# Designing a minibinder against an enterococcal DUF7006 protein

A tryptophan, with its broad ring and hydrogen-bonding NH, is the most distinctive residue of this site on a DUF7006 family protein from Enterococcus sp. JM4C. The mostly helical surface also offers leucines, isoleucines and several charged side chains. Every structure here is modeled, so each effect on binding is a prediction rather than a measurement.

Target sequence, possibly one domain of the protein: MEINHSDYIHHFEAIYKEEHFQQKYPKIAGRMQEICTSIETIIQEISEQNALWSIGKLQGYDAQLQIILDLKGILAEEKVMEIAESGYKTFAKEQFGYKLNEKAPVSLFQMARYV

Starting binder, 73 residues in three helices: MSERIRRRVEDAAAELSDALASDDDFAAWVAYGKLELLLDLFGDDLDPETAREPRRVRRRARRRFRRRRRRRR

Modelled complex:
């Protein structure tokens, strides 16, 4: 399964790669980079066997990026935050037919048996 | 900034506590990720009293997830 996530990642890269952002918030910038790398890895490894679990992980990472975007005075302009949030939710729905903030149909403990 | 951070920490902790109580592992995983992020980034800047309950709930969630650990990051 091929998934185009580059626009989503680019929105967050534009934030954390900016020199002034890295100088002012190096710990947050580093954390955002780790999250984006994890998202890319999950998308590269997604399969029918791990799809539901992978969607859950992606929703967790998106929630973390949303918290970072919600912290006024630390993050980029609200306009950029709305674009990044919208792009990720649209991406997840288009790729998996699944709303990002919906509950998982099975428990994580049940899903652990399929990994 | 302190007040917004405190509210976000308390909200994530309450969300995690509710998810653990309702046995909703998906909601718990999402709330745990948010709480872990906030405590990792800002935990040392919080009042110890303010951080006490959020850290306790995080520990409770970690015990819940330990038996079914996924791949390491």
């Amino acid at each position: 399964m091929e998934i185009n996530h580059s626009d989503y990642i680019h929105h967050f890269e534009a934030i954390y790669k900016e020199e002034h952002f890295q100088q002012k918030y190096p710990k947050i910038a580093g954390r955002m980079q780790e999250i984006c790398t994890s998202i890319e890895t999950i998308i590269q490894e997604i399969s029918e066997q791990n799809a539901l679990w992978s969607i859950g992980k992606l929703q967790g990472y998106d929630a973390q990026l949303q918290i970072i975007l919600d912290l006024k005075g630390i993050l980029a302009e609200e306009k950029v935050m709305e674009i990044a949030e919208s792009g990720y939710k649209t991406f997840a729905k288009e790729q998996f037919g699944y709303k990002l903030n919906e509950k998982a149909p099975v428990s994580l403990f049940q899903m652990a048996r399929y990994v | 900034m302190s007040e917004r951070i405190r509210r976000r920490v308390e909200d994530a902790a309450a969300e995690l506590s509710d998810a653990l109580a309702s046995d909703d592992d998906f909601a718990a995983w999402v709330a745990y990720g948010k709480l872990e992020l906030l405590l990792d980034l800002f935990g040392d800047d919080l009042d110890p009293e303010t951080a006490r309950e959020p850290r306790r709930v995080r520990r409770r969630a970690r015990r819940r997830f330990r038996r079914r650990r996924r791949r390491r990051r």

All mutations are in the binder. Each mutant is built on and compared with the working design, the best one so far.

## Helix 2 along the target face

The first mutant combines D25E, K34G and R70K, and predicted affinity stays about level. Binder K34 lies against target A63 and I67, whereas glycine only grazes the surface. E25 brushes the target's tryptophan, W53, and position 70 stays clear. The binder shifts and helix 1 trades contacts, perhaps offsetting the loss. The starting design remains the working design.

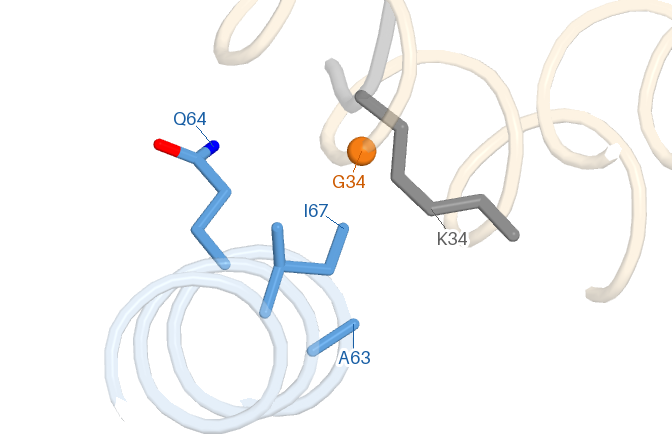
K34G near target A63, Q64 and I67, with the old side chain gray, the new one orange and target residues blue. In every panel, a dashed line is a polar contact in that particular model; a bond that most other predictions lack is treated as absent in the text.

With D24Y, L38F and D40Y, the binder is predicted to bind worse. Beforehand, its L38 touches target I67, D40 hydrogen-bonds to the backbone of target K27, and loop residue D24 makes no lasting contact. The mutant cannot be placed reliably, so crowding by the new rings is only a guess. It is set aside.

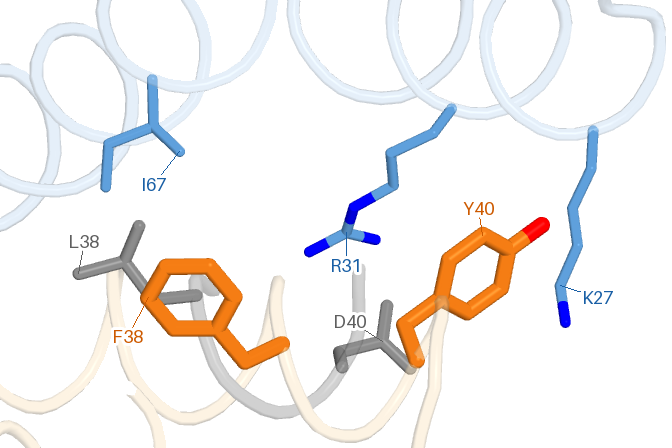
D40Y and L38F with target K27, R31 and I67.

The pair W29Q and G33L comes out far ahead in the prediction. On helix 2, W29 has no steady partner, but glutamine hydrogen-bonds to target W53, backbone included, and rests against G56 and K57. G33 hardly reaches the target, while leucine covers K57, G60, Y61 and Q64. Target G60 has no side chain, plausibly leaving a hollow for leucine to fill. The binder also shifts, bringing its F65 onto target W53. Both mutations enter the working design and share the credit.

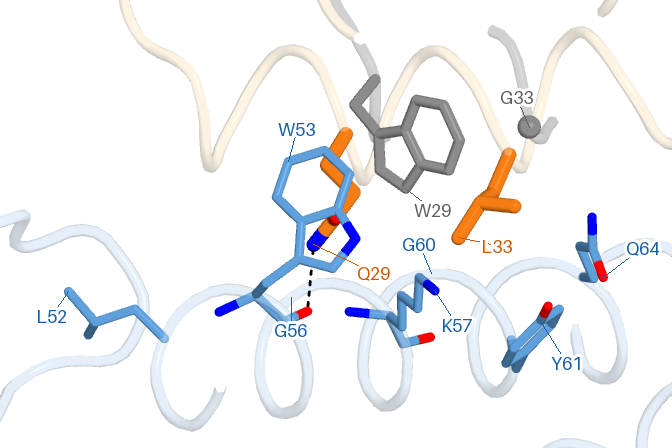
W29Q and G33L with target W53, G56, K57, G60, Y61 and Q64.

K34R with L41E makes binding far less likely, by the model. Binder K34 sits on target A63 and I67, and L41 on target K27, I28 and R31. One mutation enlarges a charged group and the other puts charge in place of a hydrophobic contact, but no dependable arrangement emerges to show which matters. Neither is kept.

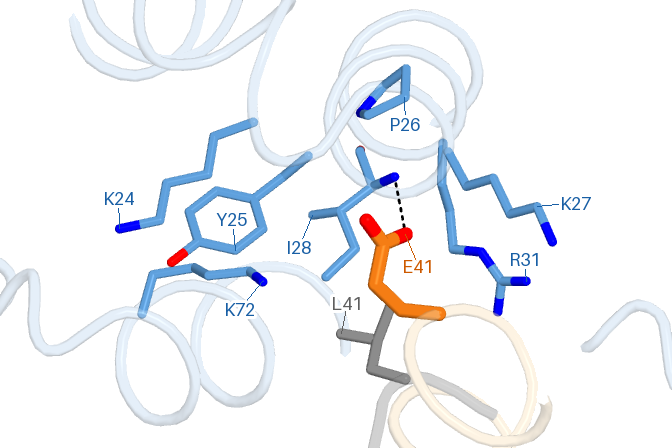
L41E with target K27, I28, R31 and their neighbors.

Predicted affinity falls with F26I and L37F. The binder's F26 ring spans target I55, G56 and Q59; isoleucine meets L52 and W53 instead, and binder F65 loses W53. F37 keeps the leucine's partners and adds target I35, so touching more residues is no guarantee of improvement. The working design stands.

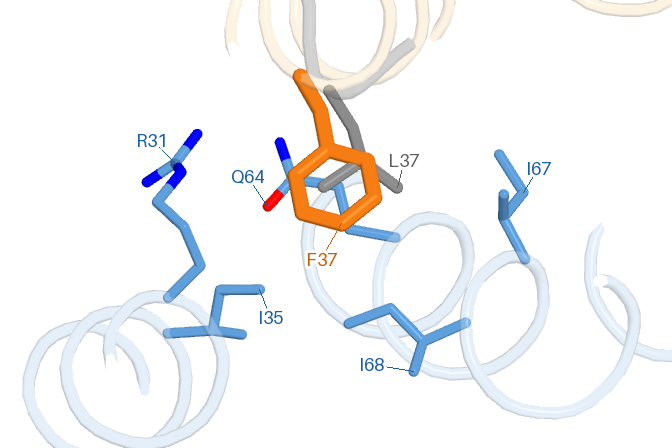
L37F with target R31, I35, Q64, I67 and I68.

## Helix 1 and the far end of helix 2

R4K and L38W leave the prediction essentially unchanged. On helix 1, lysine reaches target I74 where arginine has no steady contact in this comparison. Tryptophan at 38 settles on target I67 and L71, which leucine only skims. The added contact brings no apparent benefit and is not retained.

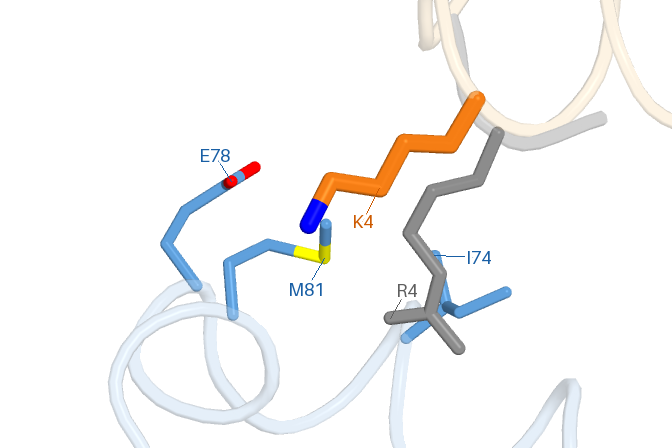
R4K near target I74, E78 and M81, with the old binder overlaid on the new pose.

The mutant carrying R8M, L37V and L41E is predicted to bind better. M8 gives up a salt bridge to target D70 and lies on hydrophobic I67 and L71. V37 keeps target Q64, I67 and I68 but releases R31, which now forms salt bridges with binder E41 and E36; E36 also hydrogen-bonds to target Q64. The smaller valine may give the arginine room to meet these acids. All three mutations are carried forward. L41E also appeared alongside K34R, so its effect evidently cannot be read apart from its companions.

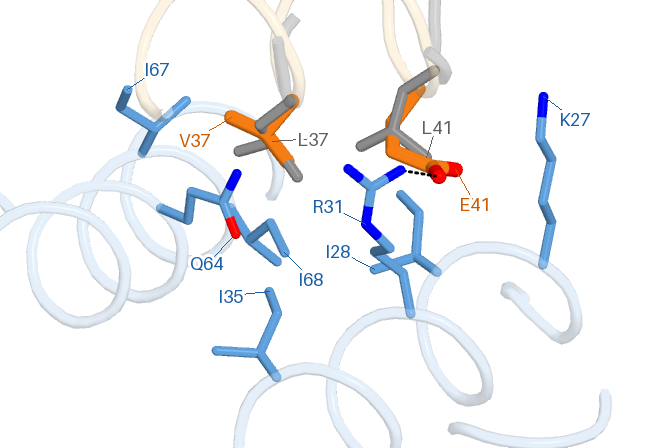
L37V and L41E with target K27, R31, Q64, I67 and I68.

M1E plus F42T falls far behind in the prediction. The binder's terminal M1 touches target L71, and F42 nestles among target I28, I68, L71 and K72. The mutant's position is uncertain, but a charge and a small polar residue probably cover this greasy patch poorly. Both are discarded.

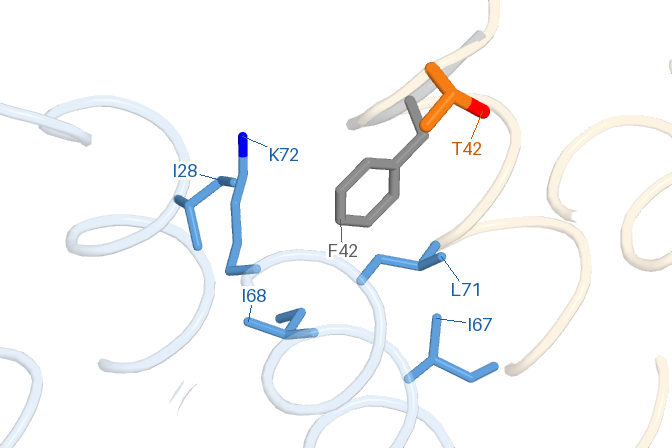
F42T overlaid on the earlier pose, with target I28, I68, L71 and K72.

## The middle of helix 2

L33G, E36S and R72F together send predicted affinity sharply down. Glycine removes the side chain over target G60, serine cannot form the salt bridge to target R31, and phenylalanine replaces a helix 3 arginine touching target W53. No clear binding mode remains. The result fits a role for L33 and E36 without isolating either, and the working design keeps both.

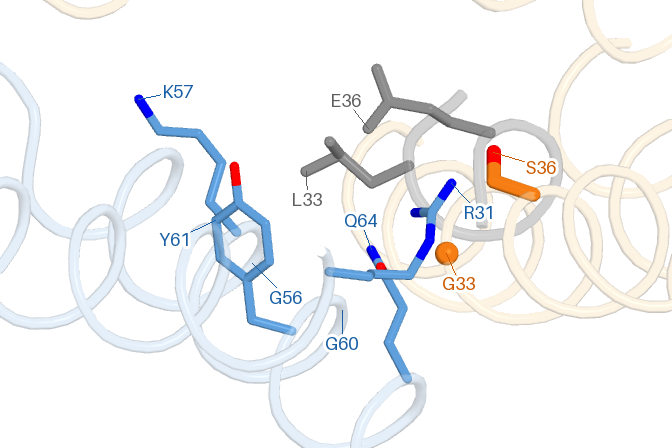
L33G and E36S with target R31, K57, G60, Y61 and Q64.

With V30W, E41D and F65H, the binder is much less likely to bind, by the model, and the mutant is dropped. Binder V30 rests on target Q59, E41 pairs with target R31, and F65 leans on target W53. Tryptophan may be too large for the valine's space, though the model finds no convincing placement to check this against.

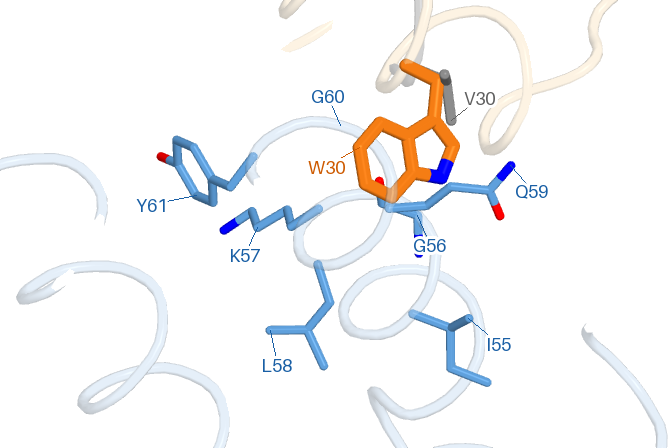
V30W overlaid on the earlier pose, with target G56, Q59 and G60.

F26L, L33Y and V37P give a mutant predicted to bind far worse. All three alter helix 2 contacts, with target I55, G60 and I67 respectively. Proline lacks a backbone NH and may distort the helix, while tyrosine may overfill the hollow. These remain inferences, as the complex is poorly defined. None is adopted.

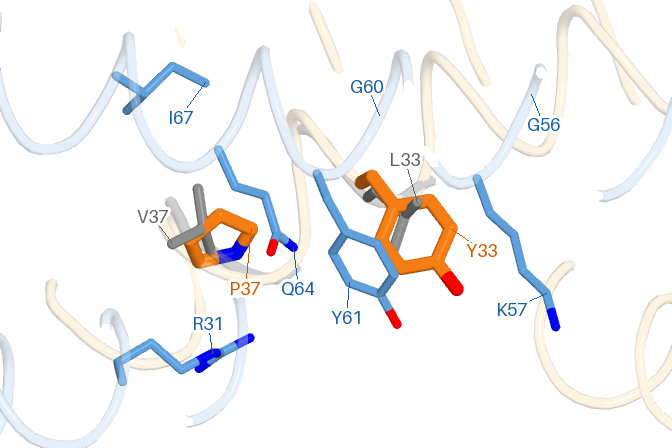
L33Y and V37P overlaid on the earlier pose, with target G60, Y61, Q64 and I67.

The combination of R4Q, K34I and F65W comes out far behind in the prediction and is left out. In the working design, R4 forms a salt bridge with target D70, which glutamine cannot make. Branched isoleucine replaces the flexible lysine over target A63 and I67, and a larger ring replaces the one at target W53. Without a trustworthy model of the complex, the cause stays open.

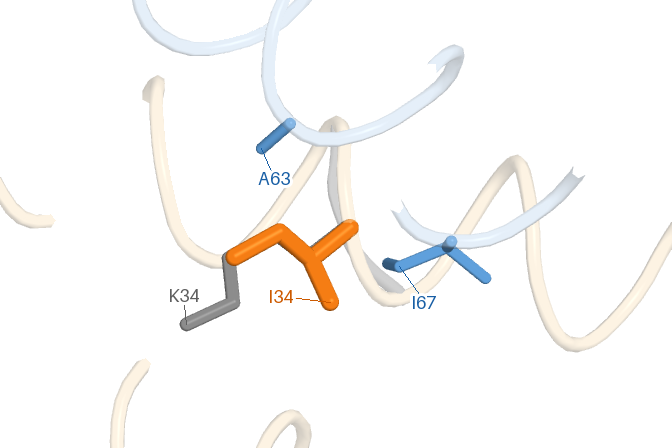
K34I overlaid on the earlier pose, with target A63 and I67.

## Helix 3 and the flanks of helix 2

F65L, R69D and R72L, all on helix 3, raise predicted affinity. Binder R69 sits close to target K57, positive against positive. Aspartate turns this into a salt bridge and also hydrogen-bonds to target W53, while both new leucines maintain contact with that ring. Charge reversal is the most tempting explanation, although it is not tested alone. All three join the working design.

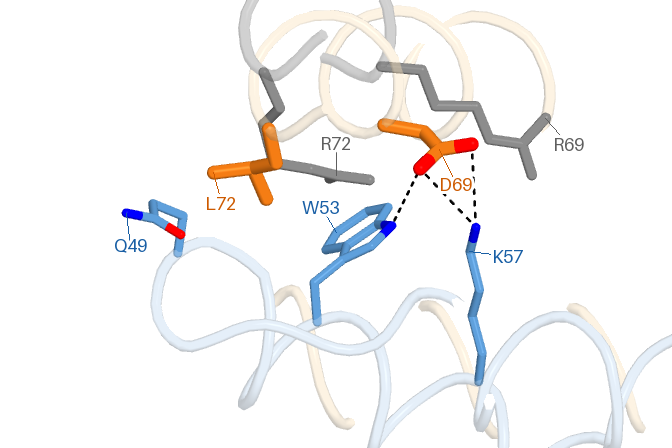
R69D and R72L with target Q49, W53 and K57, the old binder overlaid on the new pose.

D24E, F26W and F42M make binding less likely, by the model. Position 24 stays off the target. W26 adds a hydrogen bond to target Q59 but loses A104. M42 holds only target L71, letting go of I28, I68 and K72, and binder D40 and E41 lose target K27. Thinner coverage at this end may explain the decline, and both phenylalanines stay.

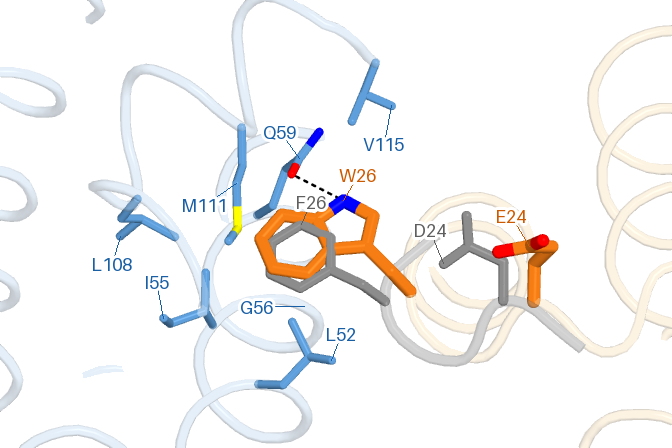
F26W and D24E with target L52, I55, G56 and Q59.

The mutant with Q29D and E41D is predicted to bind worse. D29 gains a salt bridge to target K57 but gives up glutamine's hold on target W53 and G56. D41 still pairs with target R31, yet it and binder D40 lose target K27. Reach seems to matter as well as charge, and the longer side chains are retained.

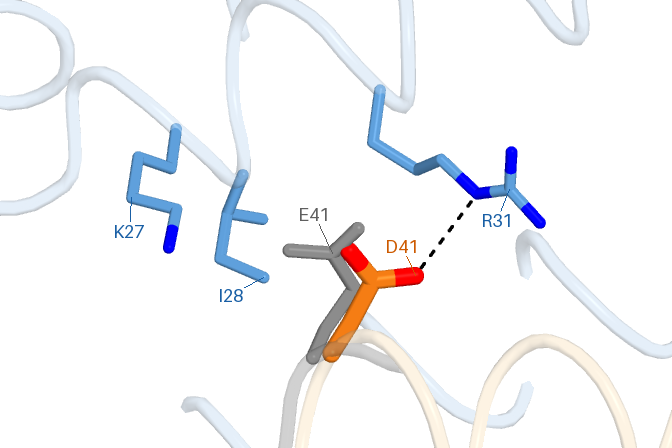
E41D with target K27, I28 and R31.

E15M with L65I makes no real difference to predicted affinity. Position 15 on helix 1 has no steady target contact either way, and isoleucine at 65 touches target W53 as leucine does. Either aliphatic shape appears to serve, and the working design is unchanged.

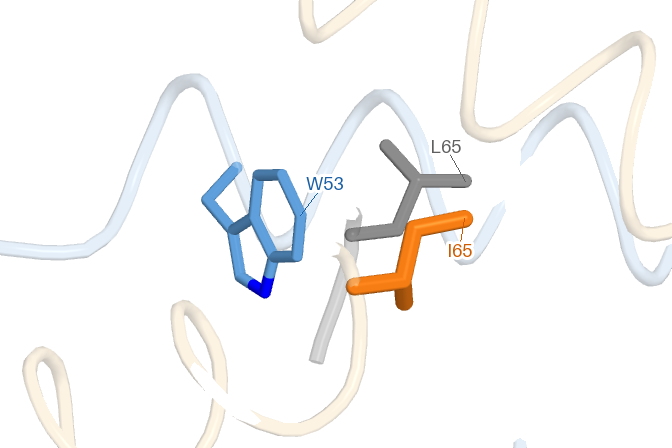
L65I beside target W53.

Predicted affinity drops with M8W, L33T and L38S. W8 spreads onto target D70 and I74, but S38 leaves target I67. T33 hydrogen-bonds to target R31 and Q64 while abandoning K57, G60 and Y61. The binder sits differently, suggesting that the new contacts do not replace the leucines' fit. The mutant is not kept.

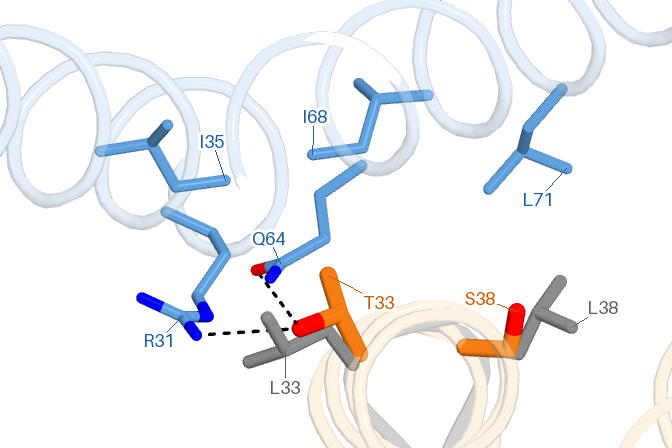
L33T and L38S with target R31, Q64 and L71, the old binder overlaid on the new pose.

K34R, E36Q and E41K yield a binder predicted to bind much worse. Binder E36 and E41 both pair with target R31; the mutations neutralize one and reverse the other, while enlarging the residue over target A63 and I67. Repulsion is plausible, though the model settles on no clear arrangement. This mutant is also set aside.

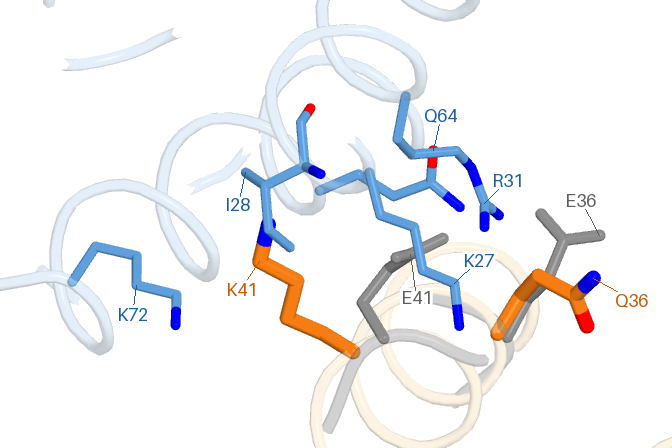
E41K and E36Q overlaid on the earlier pose, with target K27, R31 and Q64.

## What this target wants

The best design carries R8M, W29Q, G33L, L37V, L41E, F65L, R69D and R72L. It is predicted to bind far better than the start, with a confidently modeled interface.

Final sequence: MSERIRRMVEDAAAELSDALASDDDFAAQVAYLKLEVLLDEFGDDLDPETAREPRRVRRRARRRLRRRDRRLR

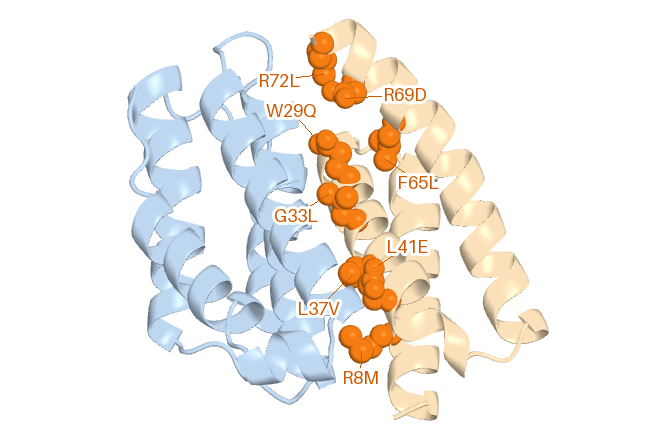
The final complex, with the target pale blue, the binder pale orange and side chains that differ from the start as orange spheres.

Because mutations come in groups, preferences at single positions are inferences. The predictions favor a helix 2 anchored by phenylalanines at 26 and 42, with leucine at 33 over target G60 and compact valines at 30 and 37. Binder M8 and L38 add hydrophobic cover on target I67. Around target W53, they favor a hydrogen-bonding glutamine at 29 and aliphatic residues at 65 and 72.

They also favor opposite charges across the interface: glutamates at 36 and 41 for target R31, aspartate at 69 for target K57, and arginine at 4 for target D70. They weigh against positive charge facing target R31 or K57, shortening residues 29 and 41, shrinking 33 or 42, and putting large rings or proline in the middle of helix 2. Arginine at 34 is also suspect, since both mutants carrying it fall far behind in the prediction.